# Mutating a minibinder against a DUF2505 protein

The target is a DUF2505 domain-containing protein from Myxococcota.

Target sequence: MGNVSFRFDQSADTVYEWVRDPDVIKRRGTALGEREIVVRQEGNAVLVERTVDAEVPSFAKKLFKPTNRVHETKDWDPATRSAKLLVDIKGTPVSIEGTIRIVPDGDGCLYNVDYTVKCSIPLIGKKLAEYVDGLTAKGMRDEYEWSKRELDARD

Starting binder: GFNFRALFFRALADVAEENDGTTADQVADAFEAYARTLEEADEPDYEVARFLRQLRDEWRREGGLVTPGQKRFLKEAAEALEEAQREAERRQ

Predicted starting complex, target first:
């Protein structure tokens, strides 16, 4: 079970629209090294597919997959500014499920994520989930820091 | 970056190092489970799945507790994949 909480100086409405904006999602992903970013909207849900790849010049190339295709769904409820989160890392036994809540906090807001990393490989599934949890939290922090800089610069 | 293959070998290396009772059969079962995932994926990787099953067979043939040489193999595989990922990230 993982948890992150990030504070924005902008209102919940502003952050709610920001994090759902396809242009923002593409700019954020590009800034963080993601490629082949496809954003679709289905009702209030925002679905994102993206690729991270690399060239590997050595013997490790056999084991190193140059791409990871990540499918992410945030099924937002506009009345509560909350979403159900689902992340599938394609070609792996890893999935992430959770809830996002954007709540007012003074003149700003708090962007809260509660999530669980699941991995079913015997012997190491718990250890893998722990490692992925750490990477997930770091990735969310990186996304937050980019968004905070952009939103603060608009003010 | 996320590189599941690096994480897979890192997790195996860490569990084997942290738990003296880890058996070669347990690690072999992890190799098989990941091989199956790779074959069942929308874009299967049969070459890596076959490689993982070769490891599975080798480790099951050895049996017993994970040996120091096997621990070293897991660490070296993890390190190679982690280094390849760092090189990839520097080029982006």
């Amino acid at each position: 079970m993982g948890n992150v909480s990030f504070r924005f100086d902008q209102s919940a409405d502003t952050v709610y629209e920001w994090v759902r904006d396809p242009d923002v999602i593409k700019r954020r992903g590009t800034a963080l090294g993601e490629r082949e970013i496809v954003v679709r909207q289905e009702g209030n849900a925002v679905l994102v597919e993206r690729t991270v790849d690399a060239e590997v010049p050595s013997f490790a190339k056999k084991l190193f997959k140059p791409t990871n295709r990540v499918h992410e769904t945030k099924d937002w409820d506009p009345a509560t500014r909350s979403a159900k989160l689902l992340v599938d890392i394609k070609g792996t036994p890893v999935s992430i499920e959770g809830t996002i809540r954007i709540v007012p906090d003074g003149d700003g807001c708090l962007y809260n994520v509660d999530y669980t990393v699941k991995c079913s490989i015997p012997l190491i599934g718990k250890k893998l989930a722990e490692y992925v949890d750490g990477l997930t939290a770091k990735g969310m922090r990186d996304e937050y820091e980019w968004s905070k800089r952009e939103l603060d610069a608009r003010d | 970056g996320f590189n599941f293959r690096a994480l897979f070998f890192r997790a195996l290396a860490d569990v084997a190092e942290e738990n003296d009772g880890t058996t070669a059969d347990q690690v072999a079962d992890a190799f098989e489970a990941y091989a199956r995932t790779l074959e069942e994926a929308d874009e299967p990787d049969y070459e890596v799945a076959r490689f993982l099953r070769q490891l599975r067979d080798e480790w099951r043939r050895e049996g017993g507790l994970v040996t120091p040489g096997q621990k070293r193999f897991l660490k070296e595989a993890a390190e190679a994949l982690e280094e390849a990922q760092r090189e990839a990230e520097r080029r982006q």

Every structure and every effect on binding described here comes from calculation, not from experiment.

Round 1. R10->H/Q26->F gives a poorer predicted binder, so the starting design remains the current lead. In that design, R10 in helix 1 grazes target Y131, and Q26 in helix 2 rests against target L123. The mutant cannot be placed reliably on the target, so there are no new contacts to explain the loss.

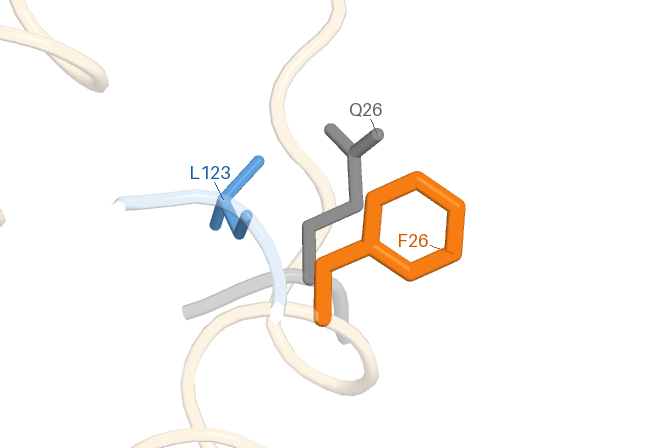
Q26->F near target L123, with the old side chain in gray, the new one in orange and target residues in blue. Each close-up shows one of several predicted models, with close polar atoms joined by dashes; the text counts only contacts that most of the models share.

Round 2. With L7->M/E87->D, predicted binding is essentially unchanged, and neither mutation is kept. In helix 1, methionine retains leucine's contacts with target Y131 and L135 and also reaches V132, suggesting that this helical surface accepts either hydrophobic side chain. Binder position 87, in helix 4, makes no lasting contact with either acid in place.

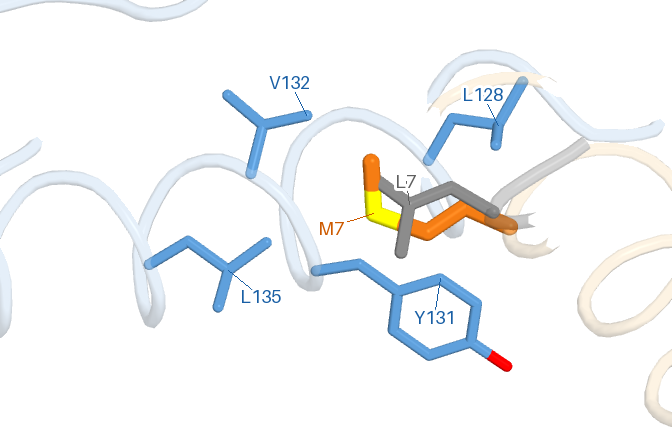
L7->M beside target L128, Y131, V132 and L135.

Round 3. T37->W, in helix 2, leaves computed binding about level and is not adopted. Threonine already lies against the target loop at T92 and P93, and tryptophan extends the contact to G91. Extra bulk alone seems to earn little here.

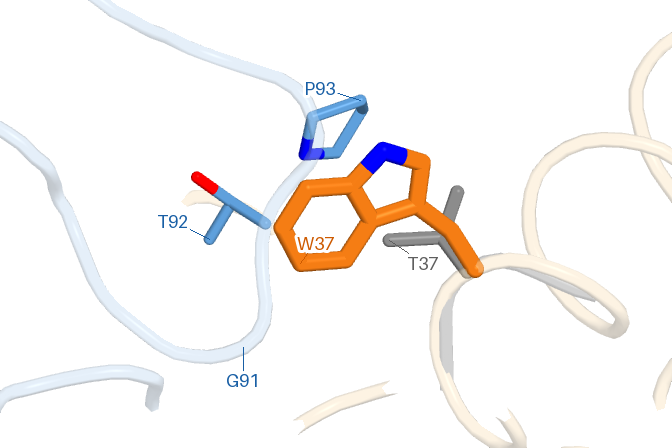
T37->W with target G91, T92 and P93.

Round 4. A11->Q/Q26->I/Y34->H is disfavored by the calculation and dropped. In the current lead, A11 in helix 1 nestles among target I124, K127, L128 and Y131, while helix 2 residues Q26 and Y34 meet target L123 and I121, respectively. Glutamine may be too large for alanine's niche, but the mutant has no dependable modelled complex, and any of the mutations could be responsible.

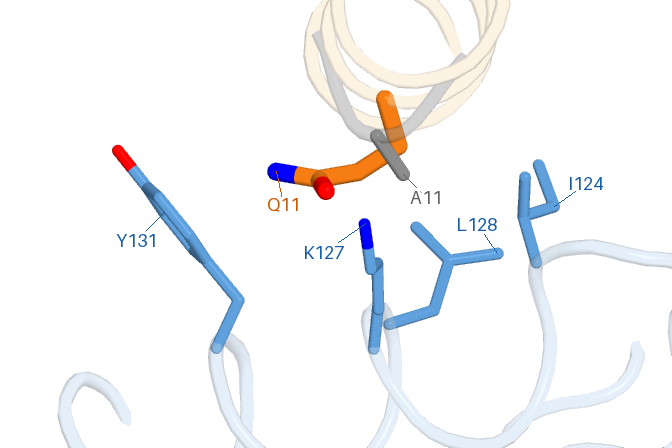
A11->Q among target I124, K127, L128 and Y131.

Round 5. T22->I/T37->Y improves predicted binding and becomes the current lead. Binder loop residue 22 still touches target L123, now with a more hydrophobic side chain. Y37 keeps the contacts with target T92 and P93, reaches I121 and hydrogen-bonds to S120. Tryptophan made no such bond, so a ring tipped with a hydroxyl may be the useful feature, although I22 could also account for the gain.

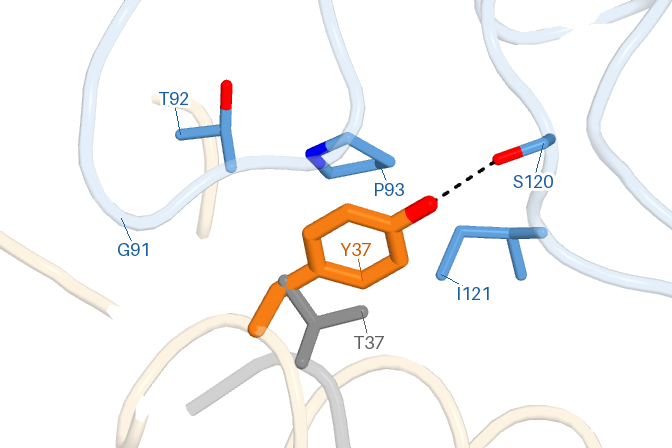
T37->Y with target G91, T92, P93, S120 and I121.

Round 6. After R5->F/D14->E/A30->V, computed binding goes up sharply, and all three are carried forward. In helix 1, F5 gives up arginine's hydrogen bond to the target K65 backbone and sets an aromatic ring against target F64. E14, longer than aspartate, keeps the hydrogen bond to target Y131 and adds a salt bridge to K127. In helix 2, where A30 only skimmed the surface, V30 fits against the hydrophobic target loop from I121 to I124. Each change makes chemical sense, but their shares cannot be separated.

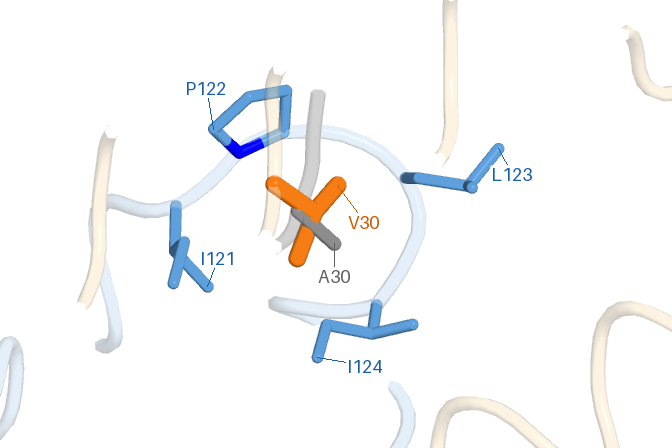
A30->V beside target I121, P122, L123 and I124.

Round 7. E14->D/Y37->T/W59->F reduces predicted binding, and the current lead stands. D14 still bonds to target Y131 but loses the salt bridge with K127. T37 loses the hydrogen bond that tyrosine now makes to the target S120 backbone. These lost links are plausible causes, though binder position 59 in helix 3, which has no steady contact, could act through the fold.

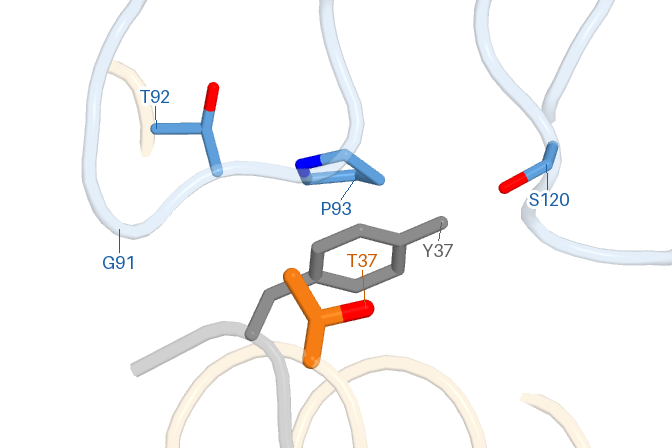
Y37->T near target G91, T92, P93 and S120.

Round 8. E14->W/V15->Y makes a much poorer predicted binder and is discarded. W14 still leans on target K127, but the salt bridge and the hydrogen bond to target Y131 are gone. Next door in helix 1, Y15 keeps valine's contacts with target L123 and I124 but loses K127. The binder's E18 also loses its salt bridge to that lysine, so the two large rings appear to disrupt the local charge pairing.

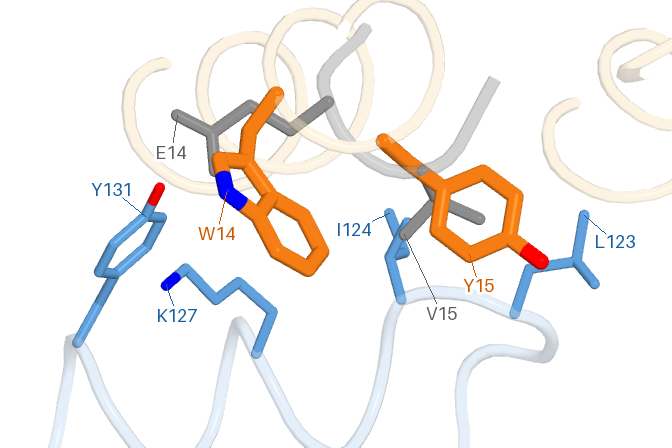
E14->W/V15->Y with target L123, I124, K127 and Y131.

Round 9. V48->A, in helix 3, is favored by the calculation and joins the current lead. Valine only brushed target L63, whereas alanine forms a backbone-to-backbone hydrogen bond with it and sits against target F64. Nearby, binder P44 gains a backbone hydrogen bond to target K65. The smaller side chain probably lets the two main chains draw closer.

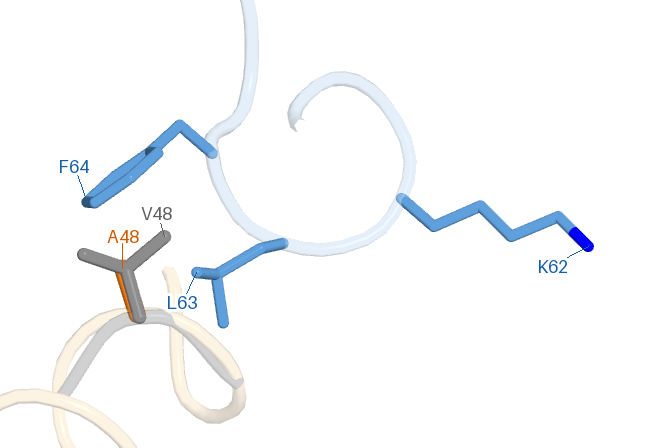
V48->A beside target K62, L63 and F64.

Round 10. With F4->L/Y34->F/D45->V, computed binding goes down steeply, and none is kept. F4 in helix 1 spans target T92, P93, V94 and L128, while leucine reaches only T92 and V94. In a binder loop, V45 cannot make aspartate's side-chain hydrogen bond, and the link to the target K65 backbone disappears. F34 meets target P93 and I121 more closely than tyrosine did, so the losses at positions 4 and 45 are the likelier culprits.

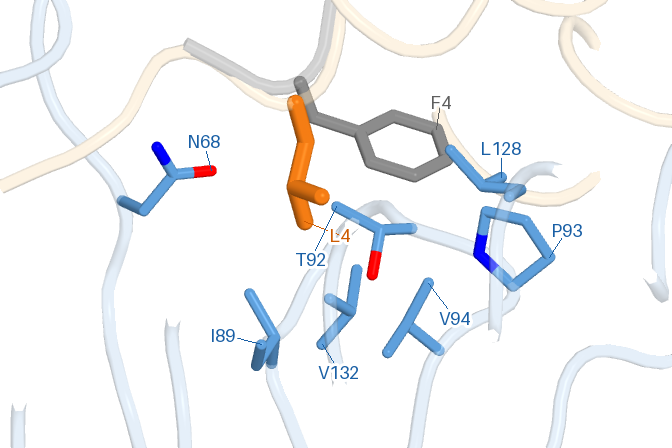
F4->L among target N68, I89, T92, P93, V94, L128 and V132.

Round 11. The A6->Q/Y34->L/A88->R variant is less likely to bind, by the model, and is set aside. Binder position 6 in helix 1 has no stable contact before or after, and position 34 stays at the fringe of the interface. In helix 4, R88 adds target D53 to alanine's contact with E55. The contacts do not explain the decline.

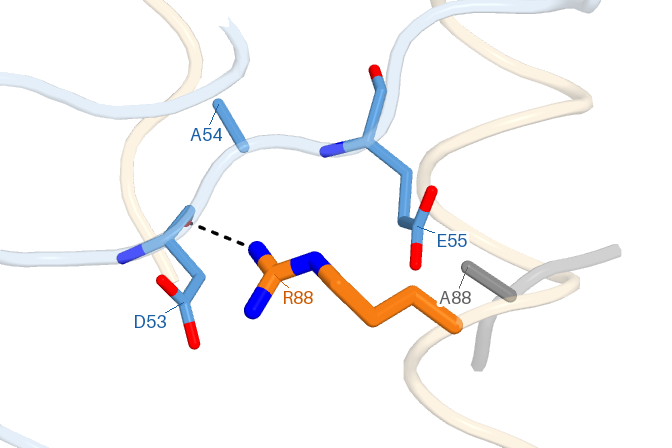
A88->R near target D53, A54 and E55.

Round 12. F4->W/A48->V lowers predicted binding, leaving the current lead in place. Tryptophan touches the same target residues as phenylalanine. V48 contacts target L63 and F64 but loses the backbone hydrogen bond to L63. Given round 9, the return to valine is a likely cause, and the effect of W4 alone remains unknown.

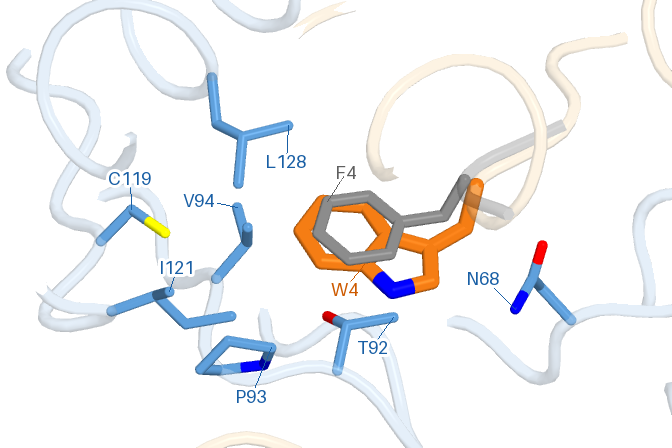
F4->W among target N68, T92, P93, V94, C119, I121 and L128.

Round 13. D29->A/E47->L yields a better predicted binder, which takes over as the current lead. Position 29 in helix 2 makes no persistent contact, and position 47 in helix 3 only grazes target K62 and L63 with either side chain. Elsewhere, binder Q85 gains a contact with target E55, and binder A84 loses one with target V56. These shifts explain little. Alanine and leucine both suit helices, so the benefit may be indirect.

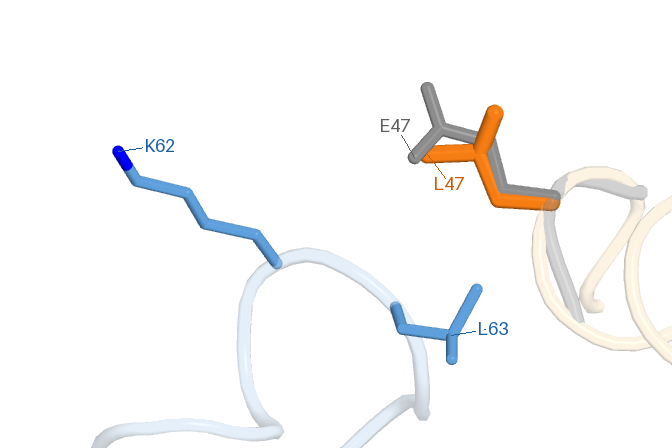
E47->L beside target K62 and L63.

Round 14. V15->Y on its own is disfavored by the calculation and is not retained. As in round 8, tyrosine touches target L123 and I124 but loses K127. The binder's F8 and V30 also lose contact with target I121, suggesting that the ring unsettles the fit around this loop.

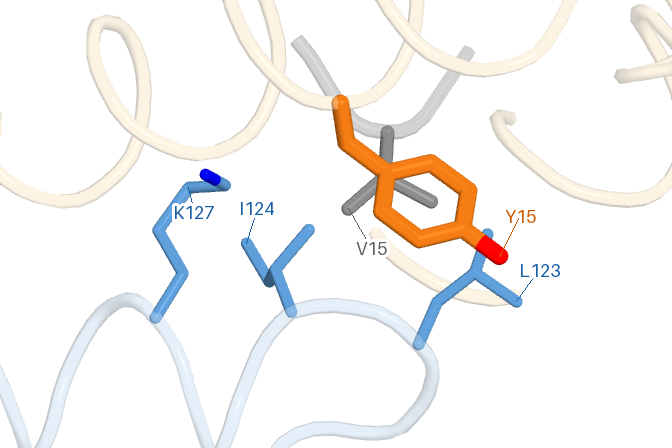
V15->Y with target L123, I124 and K127.

Round 15. With F5->A/E14->D/Y37->E, predicted binding is greatly reduced, and the mutations are rejected. A5 still touches target F64 but no longer reaches V56. D14 trades the salt bridge with target K127 for a hydrogen bond to Y131. E37 stays against target T92 and P93 but loses the bond to the S120 backbone. All three sites give something up, so none can be singled out.

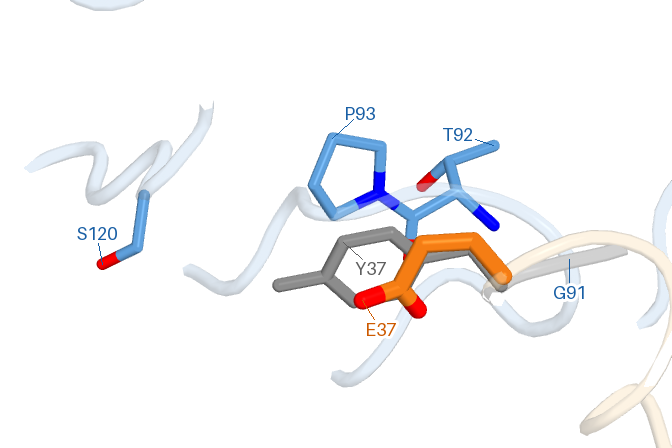
Y37->E near target G91, T92, P93 and S120.

The best design overall comes from round 13. It carries R5->F/D14->E/T22->I/D29->A/A30->V/T37->Y/E47->L/V48->A and is a far better predicted binder than the start, with a confidently modelled interface.

Final binder: GFNFFALFFRALAEVAEENDGITADQVAAVFEAYARYLEEADEPDYLAARFLRQLRDEWRREGGLVTPGQKRFLKEAAEALEEAQREAERRQ

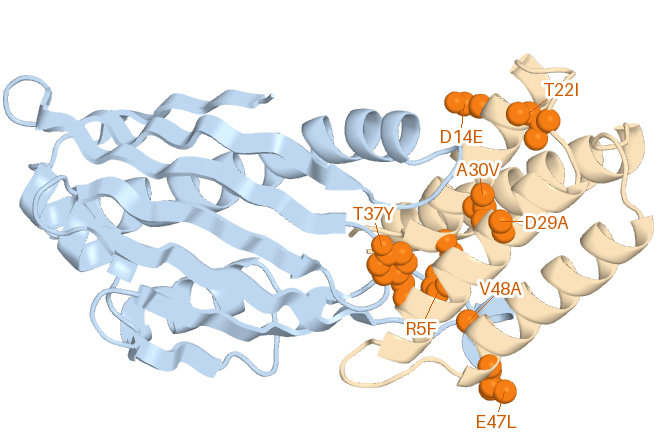
The whole final complex, with the target in pale blue, the binder in pale orange and side chains that differ from the start as orange spheres.

The predictions favor a binder that surrounds the target's I121 to I124 loop with well-fitted hydrophobic side chains, here F8, A11, L12, V15, I22, V30 and A33. Beside that patch, they favor glutamates at binder positions 14 and 18, long enough to pair with target K127. Aromatic rings cover the neighboring surfaces: F4 at target T92 to V94 and L128, F5 at target V56 and F64, and Y37 at target T92 and P93, with a hydrogen bond to the S120 backbone. Most of these preferences rest on modelled contacts and combined mutations.

The clearest single-mutation lessons concern size. The calculation prefers alanine to valine at binder position 48, where the backbone bonds to target L63, and valine to tyrosine at position 15. It argues against added bulk at those sites and, less directly, against enlarging A11, shrinking F4 or F5, shortening E14, or giving up the hydrogen bonds of Y37 and D45.